The target is a T9SS type A sorting domain-containing protein from Candidatus Poseidoniales.

Target sequence: MQNTNYLNILENEDHTPSEYSLLPAYPNPFNGLVNIPFAVPYQTNSKIIIFNVIGQKVNEISIEHFGTGKHTINWNGENELGHDVGSGIYFAQLDIEGARDFQKLVYLK

Starting nanobody, numbered sequentially along the chain: QVQLQESGGGLVQAGGSLTLSCAVSGLTFSNSFIGWFRQAPGKEREFVAAIDVRDGGTYYTDSVKGRFTISRDNAKNTVFLQMNSLKPEDTAVYYCAAIPLFSSGERPSGGLYVYWGQGTQVTVSS

Here is the predicted structure of the unmutated complex.
């Protein structure tokens, strides 16, 4: 059994995404770093926006450089200035061509 | 089309109670995040409370904790805000708002909450 063959199986090559989507974030709740997995059917202008519960944007991460497949970004609970946003509820919003998908993030420092 | 309709506002004495309702249509209610906001004259709109209809999780701004309770009735597609121990500072127009699961073709103004009701006035007399 060669490692290359096993790695190709683990890459899930049979499941090319047909749409952009957010996948379940983990760990959730998180206390330092949350992984935000997502699926990309094709490369285009796109971003993940982090909102607090009152609807204020606290961070924004371009994902336009990712090609077809599944990817993961992370968030460390900081705003765009590098300051901790504090414990609370946040939302990751996938923003592409007017389509949206959301994941609720529970930050428990 | 998505509609949020608030009701239950009115005039009440300090220390009194009111229940606000937000009837929701055009969304999958059971998989929605619904918030209450309020705006007093000359002030910015502020967050009051929210409920994740999916899991029942509730969230409150500090100034209303212990006094306000948000709840839902899935059969009626309705969210309630029970307001107890009301103070003159609670006087405002109250709006319910929703986070969309999917929004075609539009970028939301103001970010996360795309759908808003028309508001209901709450006036607390001293």
């Amino acid at each position: 059994m060669q490692n290359t063959n096993y790695l190709n199986i683990l890459e899930n090559e049979d499941h090319t995404p047909s749409e952009y989507s957010l996948l379940p974030a983990y760990p959730n709740p998180f206390n330092g770093l949350v992984n935000i997995p997502f699926a990309v059917p094709y490369q285009t202008n796109s971003k993940i926006i982090i909102f607090n519960v009152i609807g204020q944007k606290v961070n924004e991460i371009s994902i336009e450089h990712f090609g077809t497949g599944k990817h993961t970004i992370n968030w460390n609970g900081e705003n765009e200035l590098g300051h901790d946003v504090g414990s609370g509820i946040y939302f990751a919003q996938l923003d592409i061509e007017g389509a949206r998908d959301f994941q609720k993030l529970v930050y428990l420092k | 089309q998505v509609q949020l309709q608030e009701s239950g506002g009115g005039l009440v004495q300090a220390g009194g109670s009111l229940t606000l309702s937000c009837a929701v249509s055009g969304l999958t209610f059971s998989n929605s995040f619904i918030g209450w906001f309020r705006q007093a004259p000359g002030k910015e709109r502020e967050f009051v409370a929210a409920i994740d209809v999916r899991d029942g999780g509730t969230y409150y701004t500090d100034s209303v904790k212990g006094r306000f309770t948000i709840s839902r009735d899935n059969a009626k597609n309705t969210v309630f805000l029970q307001m107890n121990s009301l103070k003159p500072e609670d006087t405002a127009v109250y709006y319910c708002a929703a986070i969309p699961l999917f929004s075609s073709g539009e970028r939301p103004s103001g970010g996360l909450y795309v759908y808003w009701g028309q508001g209901t006035q709450v006036t607390v007399s001293s």

All structures and binding outcomes here were computed, and none was measured.

## Candidate 1: S104V/R107Y

In the binder's CDR3, S104 had no stable contact and R107 only grazed target R100. Together, the mutations were predicted to strengthen binding, and this became the working design.

Y107 lay against R100, V104 brushed it, and binder S103 and G111 gained backbone hydrogen bonds to target D101 and Q93. An aromatic ring probably suits an arginine neighbor better than another positive charge, though neither mutation was tested alone.

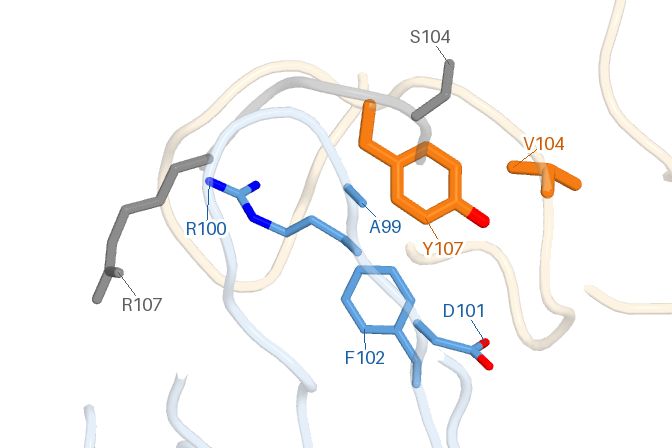
S104V/R107Y near target A99, R100, D101 and F102, with old side chains gray, new ones orange and target residues blue. Throughout, dashed lines are the polar contacts of just the one model drawn; the text goes by what most predictions agree on, which may be fewer bonds.

## Candidate 2: G111A

The backbone of CDR3's G111 hydrogen-bonded to target Q93 and R100. Alanine scored level with the working design and was not adopted.

The Q93 bond survived, the R100 bond went, and binder S109 gained one to target D95. Gains and losses may have canceled.

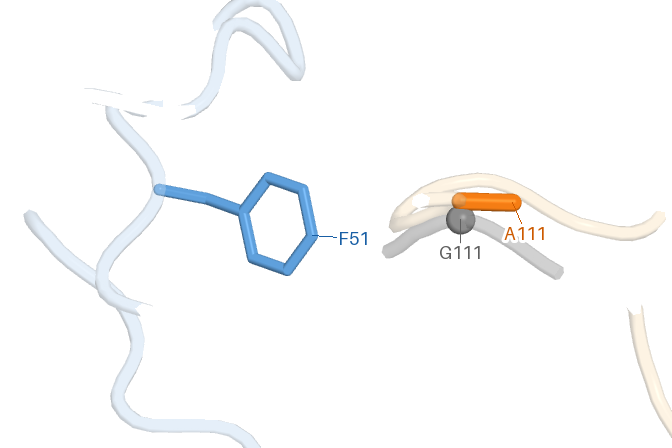
G111A beside target F51.

## Candidate 3: Y59F/P108R

CDR2's Y59 rested against target I89, while the backbone of CDR3's P108 hydrogen-bonded to target R100. This candidate scored far below the working design.

The model could not place it reliably, so contacts offer no explanation. Arginine near R100 might be repelled, but the lost tyrosine hydroxyl could also matter.

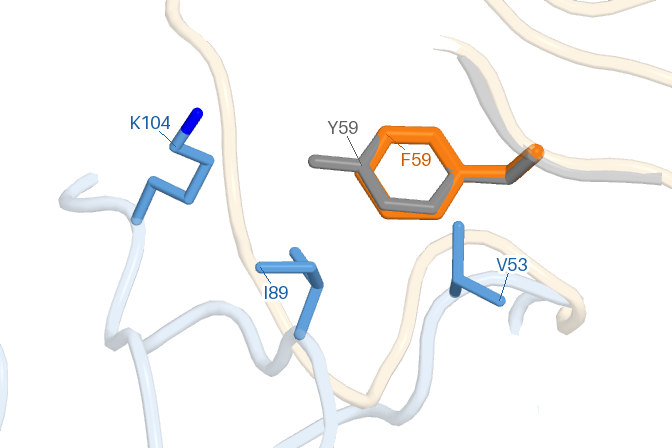
Y59F overlaid on the working design's pose, near target V53, I89 and K104.

## Candidate 4: D52Q/G111D

CDR2's D52 formed a salt bridge with target K104, and binder G111 made backbone bonds to target Q93 and R100. The pair was predicted to weaken binding sharply.

Q52 still touched the lysine but could not pair with its charge, and D111 kept only the Q93 bond. Since alanine had shed the same R100 bond harmlessly, the missing salt bridge is a plausible cause, though aspartate may have brought its own cost.

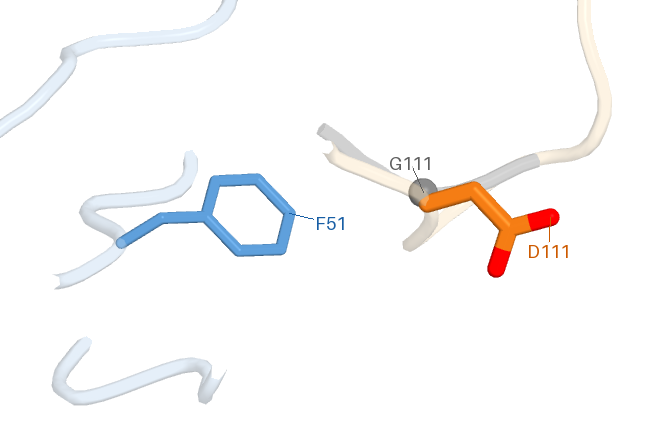
G111D beside target F51.

## Candidate 5: G105Y

CDR3's G105 had no lasting contact with the target. Tyrosine was predicted to boost binding and joined the working design.

Its ring settled against target A99. It likely covered surface that glycine, lacking a side chain, had left unused.

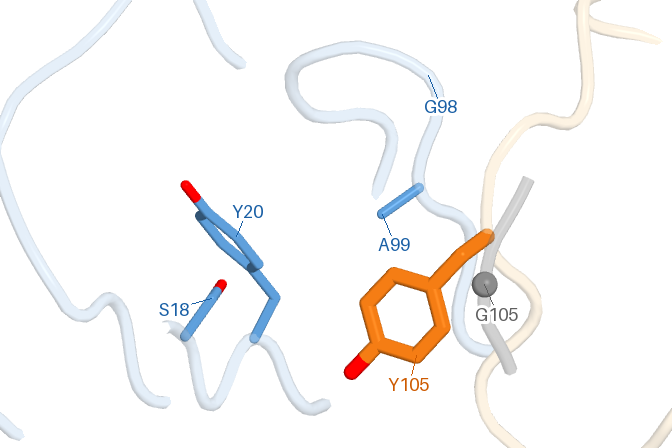
G105Y among target S18, Y20, G98 and A99.

## Candidate 6: D55L/V114Y

CDR2's D55 made another salt bridge to target K104, and CDR3's V114 leaned on target F102. Replacing both was predicted to diminish binding.

L55 hardly reached the lysine, and Y114 found no stable partner. Losing either the charge pair or the small hydrophobic contact could account for the decline.

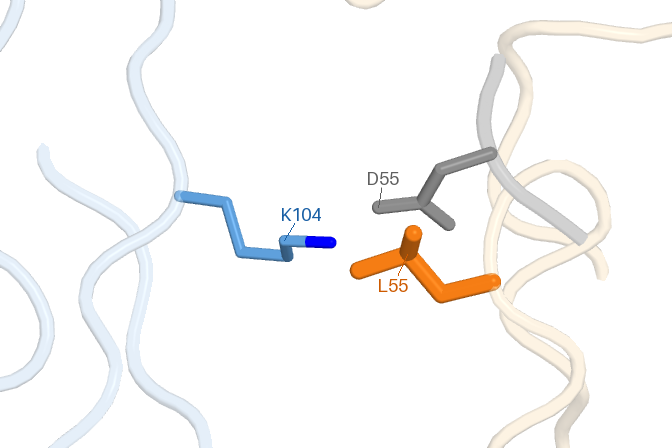
D55L beside target K104.

## Candidate 7: P100I/Y107H

In CDR3, P100 sat against target F102 and Y107 against target R100. The result scored well below the working design, by a large margin.

No trustworthy pose emerged. Removing proline may have loosened the loop, and histidine offers a smaller ring, but both ideas are conjecture.

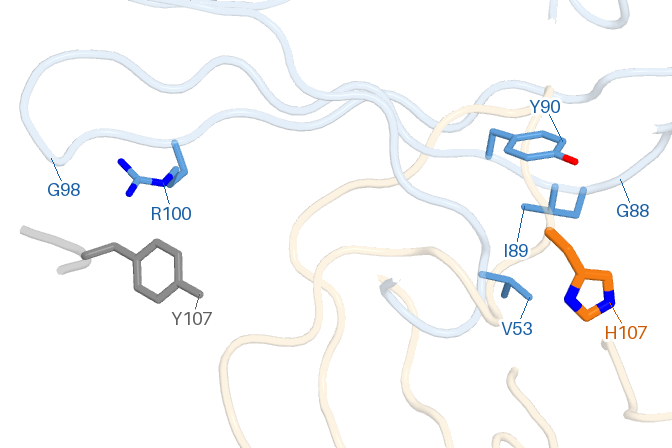
Y107H overlaid on the working design's pose, with target residues including I89, G98 and R100.

## Candidate 8: Y59R/P100G

Binder Y59 now touched target I89 and hydrogen-bonded to target K104, while binder P100 met target F102. These mutations were predicted to weaken binding greatly.

R59 lay against target V53 instead, G100 scarcely reached F102, and binder S103 lost its bonds to target D101. Both replacements of P100 had accompanied steep drops, suggesting that proline braces CDR3, though each came with a second mutation.

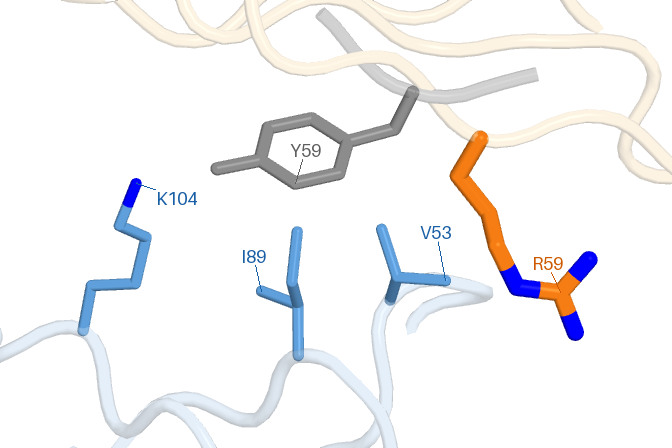
Y59R near target V53, I89 and K104.

## Candidate 9: Y107W

Binder Y107 lay along target R100. With tryptophan there, the candidate scored below the working design.

W107 kept that contact and added target F102, so lost contacts do not explain the result. Tyrosine's shape or hydroxyl may simply fit better.

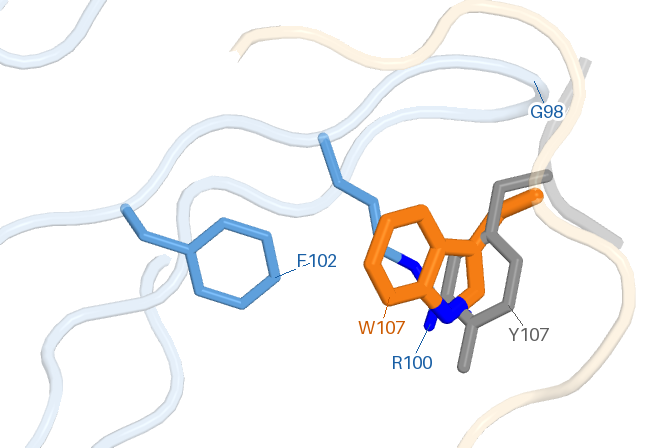
Y107W near target G98, R100 and F102.

## Candidate 10: D52Y/S109E

Binder D52 was paired with target K104, and CDR3's S109 skimmed target R100. The combination was predicted to diminish binding severely.

Y52 made only glancing contact with K104, and E109 formed no salt bridge with R100. As with D52Q, removing the acid coincided with a large drop, pointing to that charge pair without isolating it.

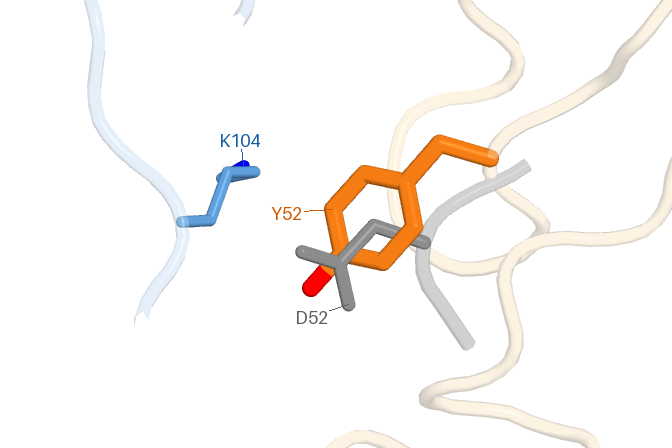
D52Y beside target K104.

## Candidate 11: S103G/L112F

In CDR3, S103 hydrogen-bonded to target D101 through both backbone and side chain, and L112 nestled among target F51, G55, F91 and F102. This pair scored far below the working design.

The pose shifted. F112 kept the same neighbors, but G103 bonded to target R100's backbone instead of D101, and binder V104 lost its own bond there. A bulkier ring, a more flexible loop or both may have displaced CDR3.

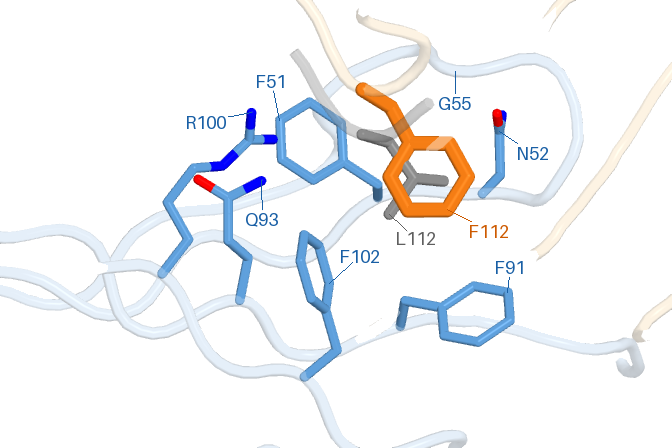
L112F among target residues including F51, G55, F91 and F102.

## Candidate 12: V104G

Binder V104 held target R100 through side-chain contact and a bond between their backbones. Glycine was predicted to weaken binding.

The backbone bond remained, but the side-chain contact vanished, along with binder S103's side-chain bond to target D101 and binder P100's contact with target F102. Valine's branched side chain probably both covers R100 and steadies the loop.

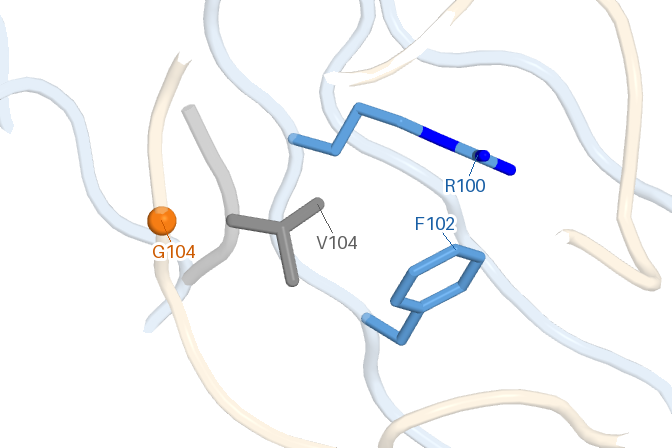
V104G near target R100 and F102.

## Candidate 13: Y59L/S103D

Binder Y59 contacted target I89 and K104, and binder S103 bonded to target D101. Changing both was predicted to diminish binding.

L59 rested on target V53, D103 made no hydrogen bonds to the target, and binder V104 lost its backbone bond to target R100. Facing one aspartate with another was probably unfavorable, although Y59L may have contributed.

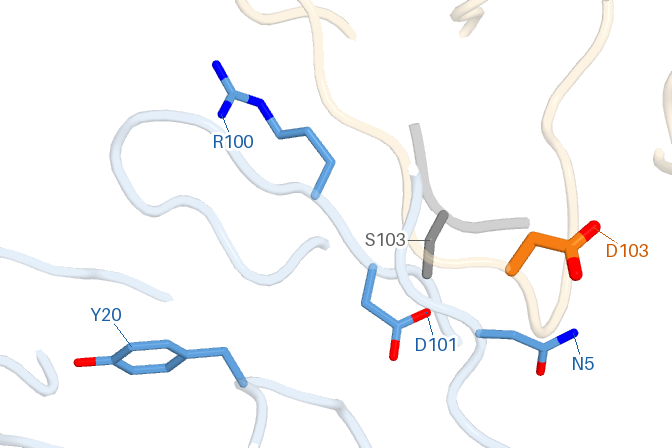
S103D near target N5, Y20, R100 and D101.

## Candidate 14: Y113G

CDR3's Y113 hydrogen-bonded to the backbone of target V53. This single mutation was predicted to weaken binding dramatically.

G113 had no stable contact. Binder F47 also lost target I54, and binder I99 and P100 lost target F102. The tyrosine seems to act as an anchor that positions the surrounding hydrophobic contacts.

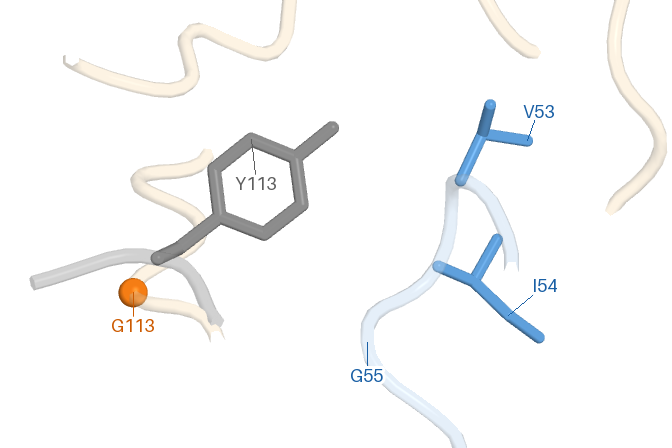
Y113G beside target V53, I54 and G55.

## Candidate 15: Y105W

Binder Y105 covered target A99. Tryptophan scored about even with the working design, so tyrosine stayed.

W105 made the same contact, suggesting that either large ring can serve here.

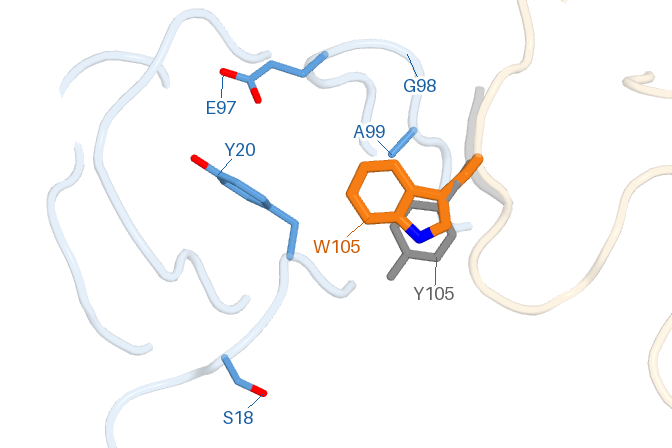
Y105W near target Y20, E97, G98 and A99.

## Candidate 16: Y59N/P108V

Binder Y59 touched target I89 and bonded to target K104, while binder P108 by now only brushed target R100. This candidate scored above the working design and replaced it.

N59 lightly touched target V53 and I89, and V108 had no stable contact, so direct contacts do not explain the gain. Replacing proline might have let CDR3 settle differently, but the credit cannot be divided.

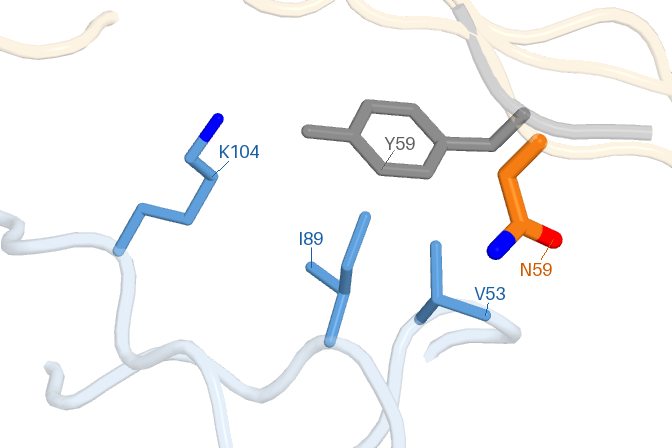
Y59N near target V53, I89 and K104.

## What this target wants

Candidate 16 was the best overall, carrying Y59N/S104V/G105Y/R107Y/P108V. It had a confidently modelled interface and was predicted to bind far more strongly than the starting nanobody.

Final sequence: QVQLQESGGGLVQAGGSLTLSCAVSGLTFSNSFIGWFRQAPGKEREFVAAIDVRDGGTNYTDSVKGRFTISRDNAKNTVFLQMNSLKPEDTAVYYCAAIPLFSVYEYVSGGLYVYWGQGTQVTVSS

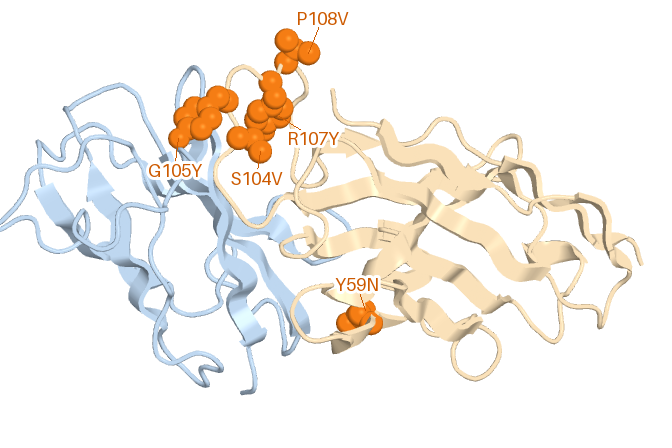
The final complex, with the target pale blue, the binder pale orange and side chains that differ from the start as orange spheres.

The predictions favor a hydrophobic center. Binder F33, F37 and F47, never varied, covered target V53, I54 and F91, while binder I99, P100, L101, L112 and V114 gathered around target F91 and F102. Binder Y113, bonded to target V53's backbone, had the clearest individual support.

They also favor a CDR3 that follows target G98 to D101. That means a small hydrogen-bonding serine at binder position 103, valine at 104, a large aromatic at 105 and tyrosine at 107. In the final model, Y105 and Y107 also hydrogen-bonded to target E19 and R100, respectively. In CDR2, the acids D52 and D55 appear worth keeping opposite target K104, whereas Y59 was replaceable in at least one combination.

The predictions argue against glycine at binder positions 104 or 113 and tryptophan at 107. With less certainty, because these mutations came in pairs, they also discourage removing the CDR2 acids, replacing binder P100 or S103, and enlarging binder L112.